A binder for this Roadblock/LAMTOR2 domain-containing protein faces a patch of mixed chemistry. A helix displays leucines and alanines alongside a lysine and a histidine, with acidic loop residues and the polar edge of a strand nearby. The problem is to cover the nonpolar surface closely without stripping water from charged groups that then find no partner.

The target sequence is: MLRRCVEPLLLRDIAAQSGVTGAALLDGEGFVLFSEPQHDDSVQHLAKAIALLDPSFSNGRVTLNAENGTVIVQELSGNRVLVVRCAVSSNLGQLRHMLDEATVRFNALIP

The starting binder, a nanobody, is: QVQLQESGGGLVQAGGSLRLSCAASGNIDSLDAMGWYRQAPGKEREFVAAITDDGFTIYADSVKGRFTISRDNAKNTVYLQMNSLKPEDTAVYYCASWRGAYWGQGTQVTVSS

The predicted pose of the binder on its target:
Amino acid sequence: MLRRCVEPLLLRDIAAQSGVTGAALLDGEGFVLFSEPQHDDSVQHLAKAIALLDPSFSNGRVTLNAENGTVIVQELSGNRVLVVRCAVSSNLGQLRHMLDEATVRFNALIP
Amino acid sequence: QVQLQESGGGLVQAGGSLRLSCAASGNIDSLDAMGWYRQAPGKEREFVAAITDDGFTIYADSVKGRFTISRDNAKNTVYLQMNSLKPEDTAVYYCASWRGAYWGQGTQVTVSS
């Protein structure tokens, strides 16, 4: 399985999008598998709070207000969670489209 | 091994306020976040707010600016201050902790128009 080589690259692509200030991939236990930027302390705080969430209650995607901006939480297959931090002024329509595409790419890594 | 007990629900007029409490007891050493969900009749349970052990907060869009979550670590208690209540806030409010593994029994909040 080559997903460990590809997942950080997919996160980097997401983090390069206009309006995105950070991205992370979490496992089913809520631990951060990868983050972009790497070693981002704010992601660790957010991961604790997100551990309460079950995105399936919200059709697999939840938009939240944190003190540091908007956060989108996306359920992925394989009991993983994608977290994207956005600036408040972001174009949410473009970000939603990007997240739809990213979800397909991440899910394709799980047979 | 963790018990969560909600209190503070009730009936209130629209525009009014309530303060919910959630006390945690038992084997609480691993609780790193606590929060609130709510469920209205015929609807799915929805996230309301959460607070971490070091005070980081998140809110659903529907309650931002009206609800404030806070905690007292010495009492292992989390509070939800609900202001400017609307009939749409009518629901059973559940306290939750630790990756959704622990839930309280719920407290009814009813907001009359």

Residues are numbered sequentially along each chain, not by an antibody scheme. All structures and effects here come from computational prediction, and none has been confirmed by experiment.

In the starting model, CDR1 and CDR2 lie against the target's helix from His45 to Leu52. The binder's framework residues Tyr37 and Phe47 meet the loop and strand beyond it, Tyr59, Asp61 and Lys64 gather around the target's Asn65, and CDR3 reaches the target's Glu29. Every substitution is in the binder, and each mutant is built on the running best and compared with it.

The first mutant combines Thr52Leu with Arg99Asn and comes out behind in the prediction. In the starting design, Thr52 of CDR2 rests against the target's Lys48 and Ala49, while Arg99 of CDR3 hydrogen-bonds to the backbone of the target's Glu29 and also contacts Ala51. The mutant cannot be placed reliably, so its new contacts are unknown. Leucine may be too bulky so near the helix, or asparagine too short to reach the loop, and the pairing leaves both possibilities open.

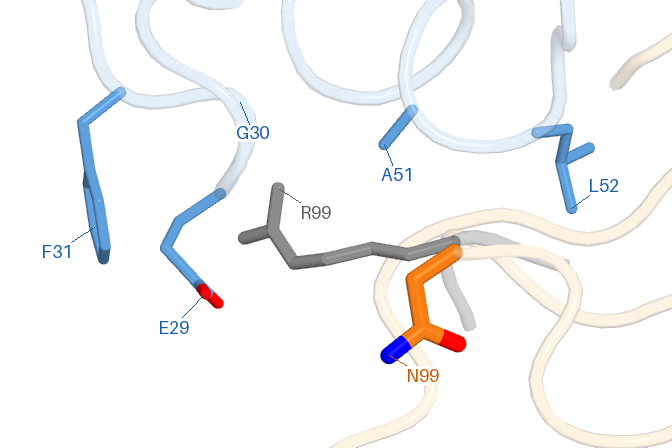
Arg99Asn, laid onto the earlier design's pose near the target's Glu29, Phe31, Ala51 and Leu52, with the old side chain in gray, the new one in orange and target residues in blue. Each close-up shows one of several predicted models, with close polar atoms joined by dashes; the discussion ignores those that don't recur across predictions.

With Gly35Asn, predicted affinity is lower. Gly35, at the end of CDR1, only grazes the target's Leu52, and with asparagine there the model settles on no dependable arrangement. A glycine beside a leucine can look like a cavity waiting to be filled, but its lack of a side chain may be what lets the two surfaces approach.

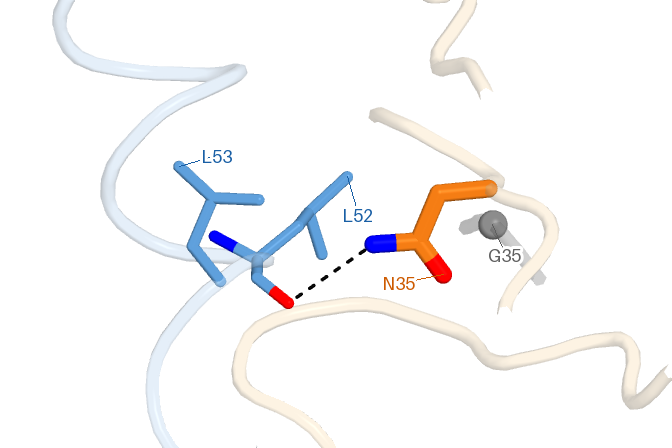
Gly35Asn beside the target's Leu52 and Leu53.

Tyr59Leu underperforms in silico. The binder's Tyr59, in CDR2, makes a backbone-to-backbone hydrogen bond with the target's Asn65, and the mutant's binding geometry is uncertain. Leucine has the same backbone groups, so this contact does not explain the loss. Perhaps the aromatic ring helps hold the nanobody's own strand in position.

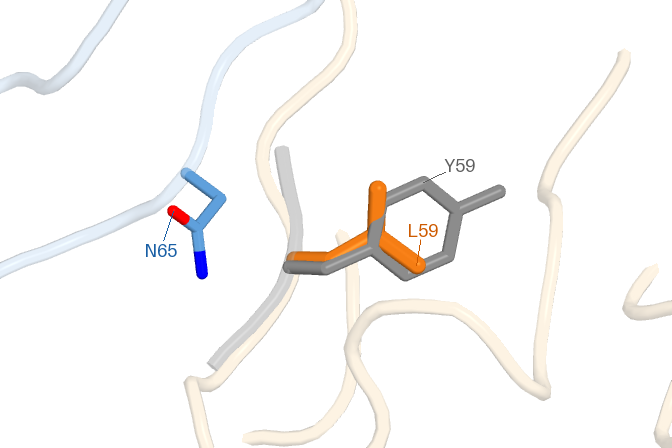
Tyr59Leu next to the target's Asn65.

Predicted binding is also weaker for Phe56Asn together with Tyr59Asn. Phe56 of CDR2 covers the target's His45 and Leu46, and Tyr59 supplies the backbone bond to Asn65. No trustworthy complex emerges once both rings become small amides. Losing the nonpolar cover over Leu46 is a plausible cost, although the previous mutant shows that changing position 59 can do harm by itself.

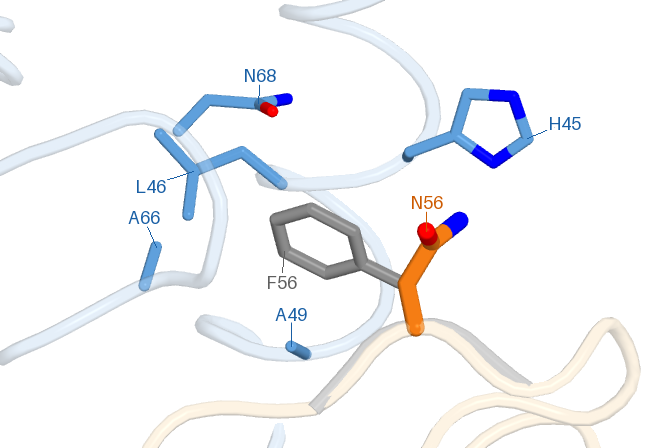
Phe56Asn, laid onto the earlier design's pose, with the target's His45, Leu46, Ala49 and Ala66.

Asp54Glu with Gly100Leu comes out ahead in the prediction. In CDR2, Asp54 hydrogen-bonds to the target's His45; glutamate, longer by a methylene, keeps that bond and adds a salt bridge to the target's Lys48. In CDR3, Gly100 hardly meets the target's Leu52, whereas leucine lies against both Leu52 and the target's Asp54. The binder's Arg99 loses its contact with Ala51 in this model.

Better charge pairing and more buried nonpolar surface are both reasonable sources of the gain, and neither is tested alone. Both substitutions carry forward into the new running best.

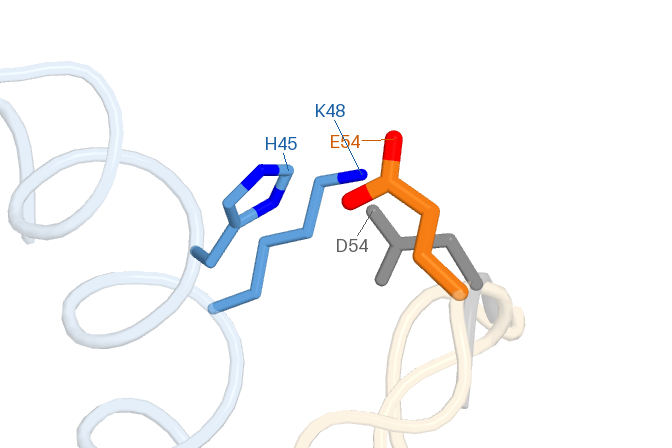
Asp54Glu with the target's His45 and Lys48.

Adding Ala33Val raises predicted affinity again. Alanine at this CDR1 position contacts the target's Leu52, and valine keeps that contact while extending to Ala49. These target residues lie about a turn apart on the same face of the helix, and a compact branched side chain probably fills the space between them better than a methyl group. Val33 joins the running best.

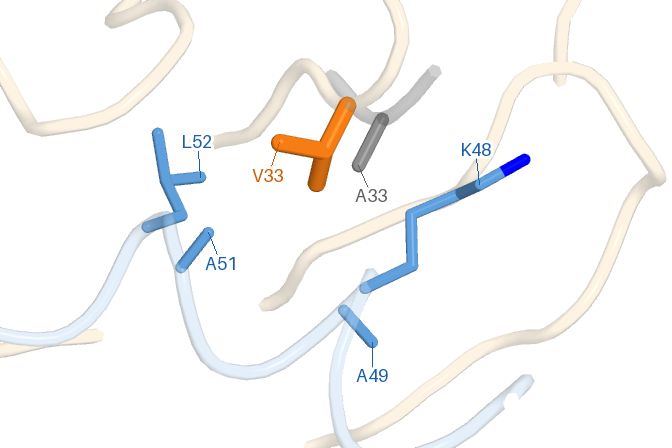
Ala33Val among the target's Lys48, Ala49, Ala51 and Leu52.

The pair Phe56Lys and Ile58Thr falls far behind in the prediction. In the running best, Phe56 covers the target's His45, Leu46 and Ala49, and its CDR2 neighbor Ile58 sits against Ala49, Ile50 and Ala66. The mutant gives no reliable docking. Both substitutions make a largely nonpolar patch more polar, and lysine also brings positive charge toward a helix that already carries Lys48, so either could contribute.

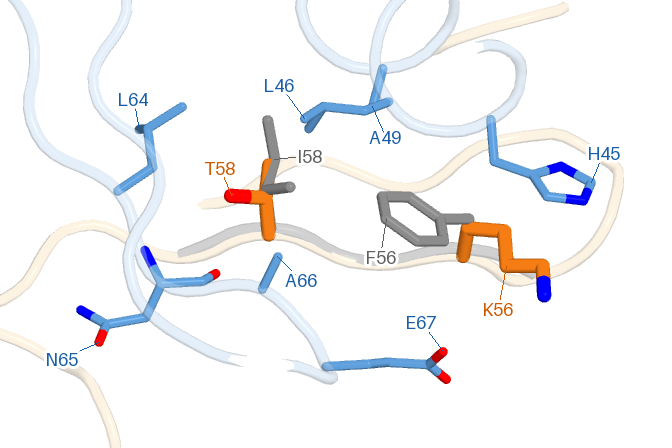
Ile58Thr and Phe56Lys, laid onto the earlier design's pose, facing the target's His45, Leu46, Ala49 and Ala66.

For Gly35Arg with Leu100Phe, predicted binding is much weaker. Both original residues face the target's Leu52, Gly35 at the limit of contact and Leu100 directly against it. The model cannot say with confidence where this mutant sits. Crowding around Leu52 is a likely reason, since both replacements are larger, but this does not establish that phenylalanine alone is unsuitable at position 100.

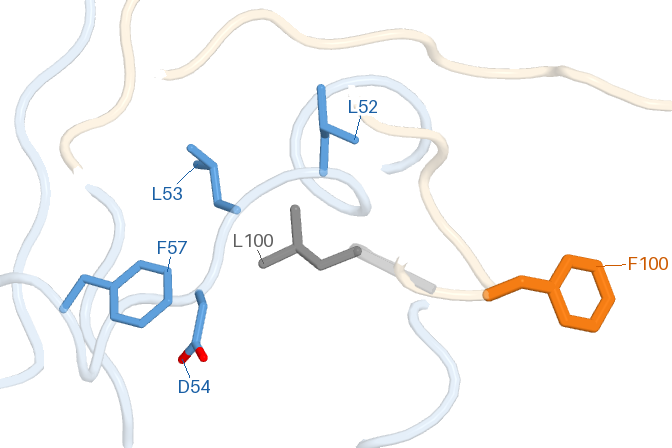
Leu100Phe, laid onto the earlier design's pose, near the target's Leu52, Leu53, Asp54 and Phe57.

Gly35Ser combined with Ile58Phe is expected to hurt badly. Serine adds only a small polar group near the target's Leu52, while phenylalanine puts a rigid ring where isoleucine fits against Ala49, Ile50 and Ala66. The placement is again too uncertain to read contacts from. Either site may be short of room, and the blame cannot be divided.

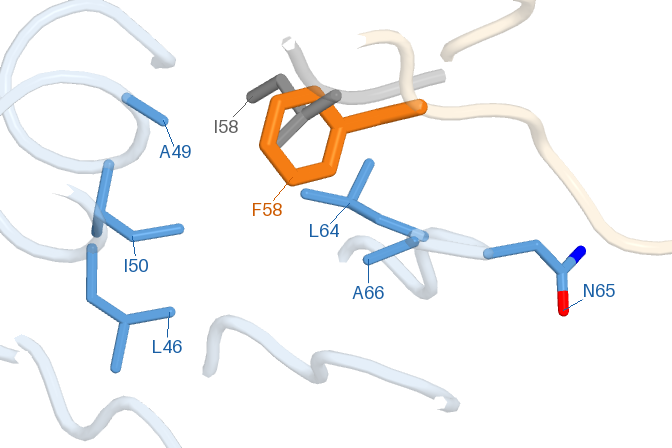
Ile58Phe with the target's Leu46, Ala49, Ile50, Leu64 and Ala66.

The mutant carrying Thr57Ala and Trp98Gly outperforms the running best in silico. Thr57 of CDR2, which hydrogen-bonds to the target's Glu67 in the starting model, by now only skims Asn65, Ala66 and Glu67; alanine stays marginally near the first two. In CDR3, tryptophan and glycine at position 98 both make just glancing contact with Leu52. Elsewhere, the binder's Ile58 loses its contact with Ala66.

These contacts do not account for the improvement. Trimming side chains that do little at the interface might let the loops settle differently, but that is conjecture. Both substitutions are kept.

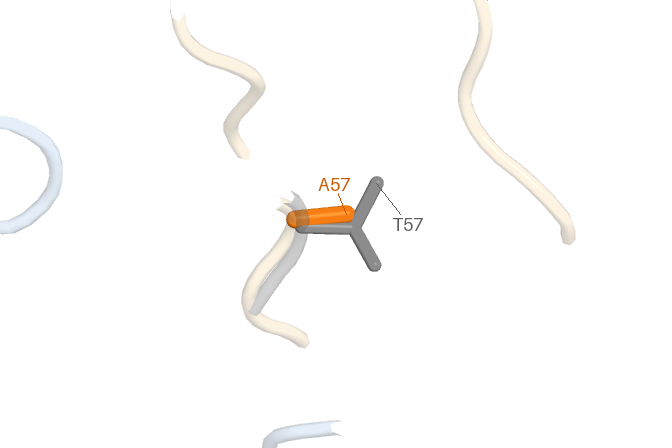
Thr57Ala, with no target residue close enough to be drawn.

Gly35Val gives a much lower predicted affinity. Glycine's faint contact with the target's Leu52 gives way to a complex that the model cannot resolve reliably. Valine is nonpolar and is the only substitution here, so polarity cannot be the whole trouble at this position. Taken with the asparagine, arginine and serine mutants, it suggests that there is little room for a side chain, or that the nanobody needs glycine's backbone freedom.

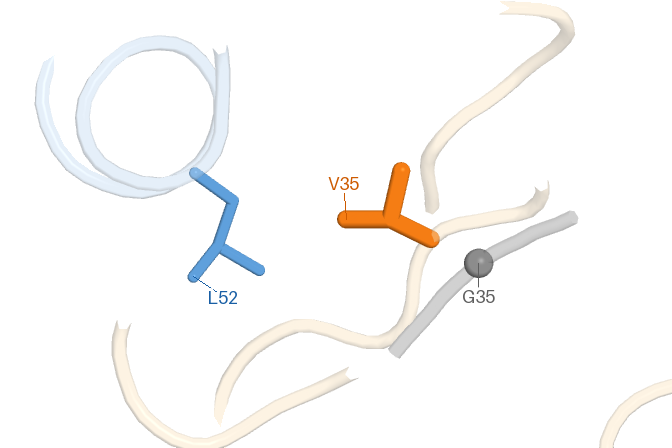
Gly35Val beside the target's Leu52.

Met34Gln leaves predicted binding about the same. Methionine and glutamine at this CDR1 position both lie at the fringe of the target's Leu52. The equivalent side chain in nanobodies usually points into the domain's core, which would fit the indifference of the interface but says little about folding stability. The running best keeps methionine.

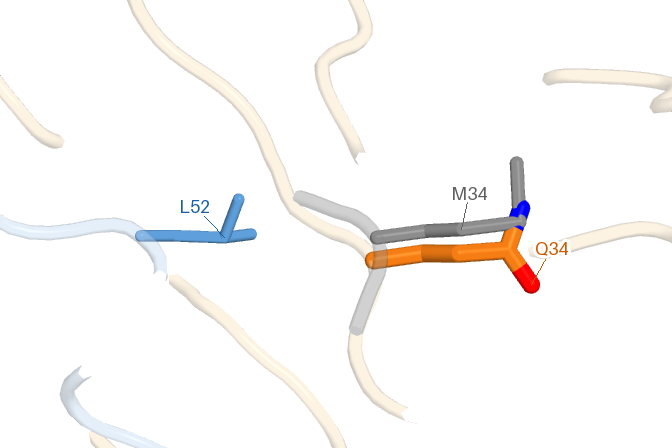
Met34Gln near the target's Leu52.

Asp29Phe comes out roughly level in the prediction. Neither residue at this CDR1 position holds a steady contact with the target, which probably explains why so large a chemical change matters so little. Aspartate stays.

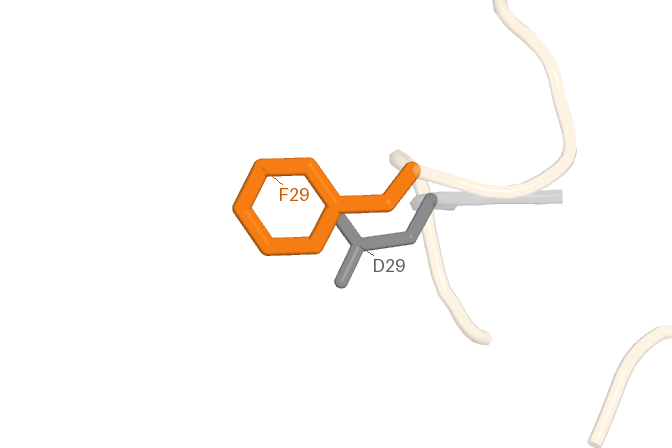
Asp29Phe, with no target residue near enough to appear.

Together, Ile58Leu and Arg99Leu underperform in silico. Ile58 contacts the target's Ala49 and Ile50, whereas leucine keeps Ala49, gives up Ile50 and picks up Leu46 and Ala66. At position 99, leucine touches the target's Ala51 just as arginine does in the running best. Evidently a wider spread of contacts need not mean a better fit. The cost could lie in the shifted branching at position 58 or in removing a positive charge near the target's Glu29.

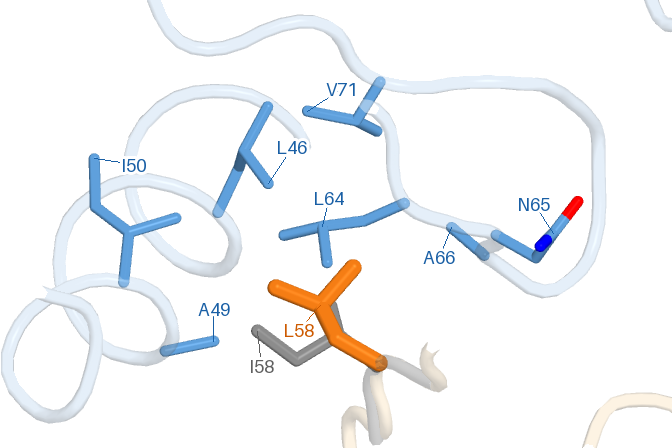
Ile58Leu among the target's Leu46, Ala49, Ile50, Leu64 and Ala66.

Phe56Glu is expected to hurt. The phenyl ring spans the target's His45, Leu46 and Ala49, but glutamate retains only a faint contact with His45. As a single substitution, it gives the most direct evidence that this position benefits from nonpolar cover. A carboxylate suits the binder's position 54, where it has polar partners, yet two residues along it leaves the helix uncovered.

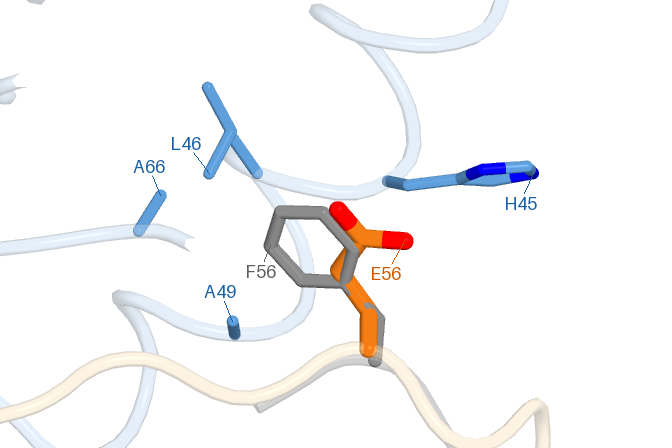
Phe56Glu facing the target's His45, Leu46, Ala49 and Ala66.

Predicted affinity drops sharply when Phe56Met is paired with Ser97Asp. Methionine replaces the ring over the target's His45, Leu46 and Ala49, and aspartate replaces a CDR3 serine that just brushes Leu52. No dependable complex results. Methionine is nonpolar but lacks the ring's flat surface, while aspartate may force a charge close to the leucine; either explanation is possible.

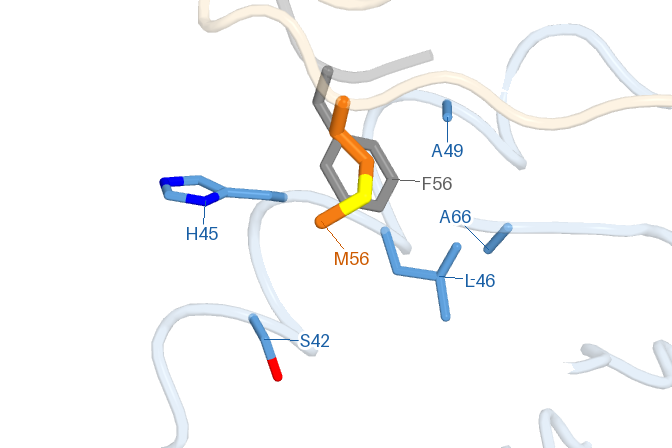
Phe56Met with the target's Ser42, His45, Leu46, Ala49 and Ala66.

Val33Gly with Arg99Ala comes out far behind in the prediction. Val33 nestles against the target's Lys48, Ala49 and Leu52, while glycine scarcely reaches Leu52. Arg99's contact with Ala51 dwindles to alanine's light touch on Ala51 and Leu52.

The rest of the interface shifts too. The binder's Tyr37 leaves the target's Phe57 for Leu53 and a hydrogen bond to the backbone of Asp54, Phe56 gains Ala66, and Ile58 loses Ile50. The new contacts apparently do not compensate. A cost from emptying position 33 agrees with the earlier gain from valine, though Arg99Ala may share responsibility.

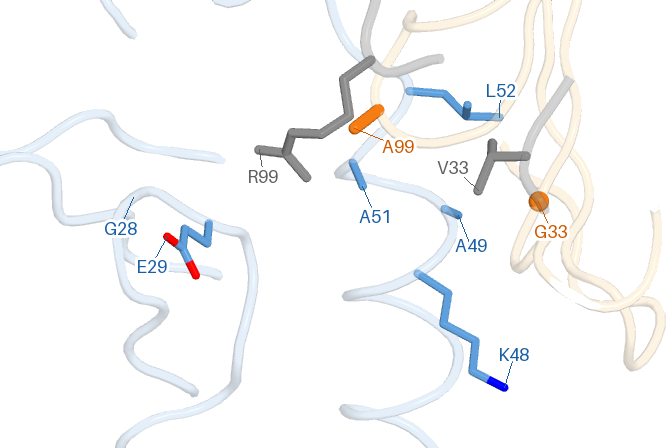
Arg99Ala and Val33Gly with the target's Glu29, Lys48, Ala49, Ala51 and Leu52.

The overall best design carries Ala33Val, Asp54Glu, Thr57Ala, Trp98Gly and Gly100Leu. Its predicted binding is much stronger than that of the starting nanobody, and the modelled interface is of moderate confidence.

Its sequence is: QVQLQESGGGLVQAGGSLRLSCAASGNIDSLDVMGWYRQAPGKEREFVAAITDEGFAIYADSVKGRFTISRDNAKNTVYLQMNSLKPEDTAVYYCASGRLAYWGQGTQVTVSS

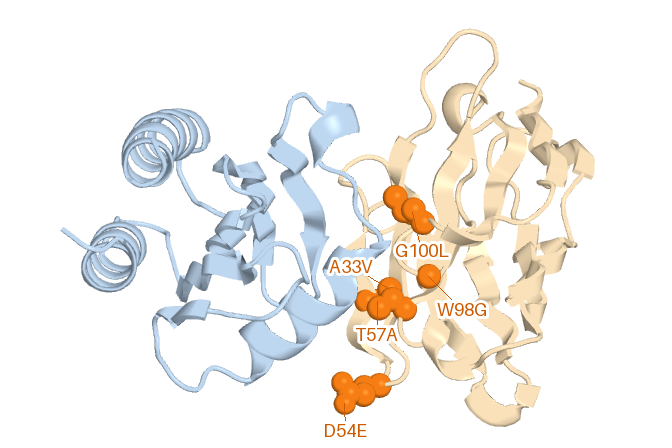
The whole final complex, with the target in pale blue, the binder in pale orange and the side chains that differ from the start as orange spheres.

For this target, the predictions favor close nonpolar cover of the helix with acidic residues at its edge. On the binder, that means a compact branched Val33 against the target's Ala49 and Leu52, an aromatic Phe56 over His45, Leu46 and Ala49, and Ile58 against Ala49 and Ile50. Leu100 and Ala50 add cover on Leu52, and Arg99 rests on Ala51. The binder's Asp53 and Glu54 pair with the target's Lys48, with Glu54 also bonding to His45. Support for the choices at positions 54, 58, 99 and 100 comes only from paired substitutions.

The models also retain the binder's Tyr59 and Asp61 at the target's Asn65, Tyr37 at the backbone of Leu52 and against Phe57, and Phe47 against Leu53 and Leu64. Of these binder residues only Tyr59 is varied, and it fares better than leucine. Small residues suffice at binder positions 57 and 98, while the changes tried at 29 and 34 make little difference. The predictions argue against adding a side chain at Gly35, putting polar or charged groups in place of Phe56, and hollowing out the contacts around the target's Leu52.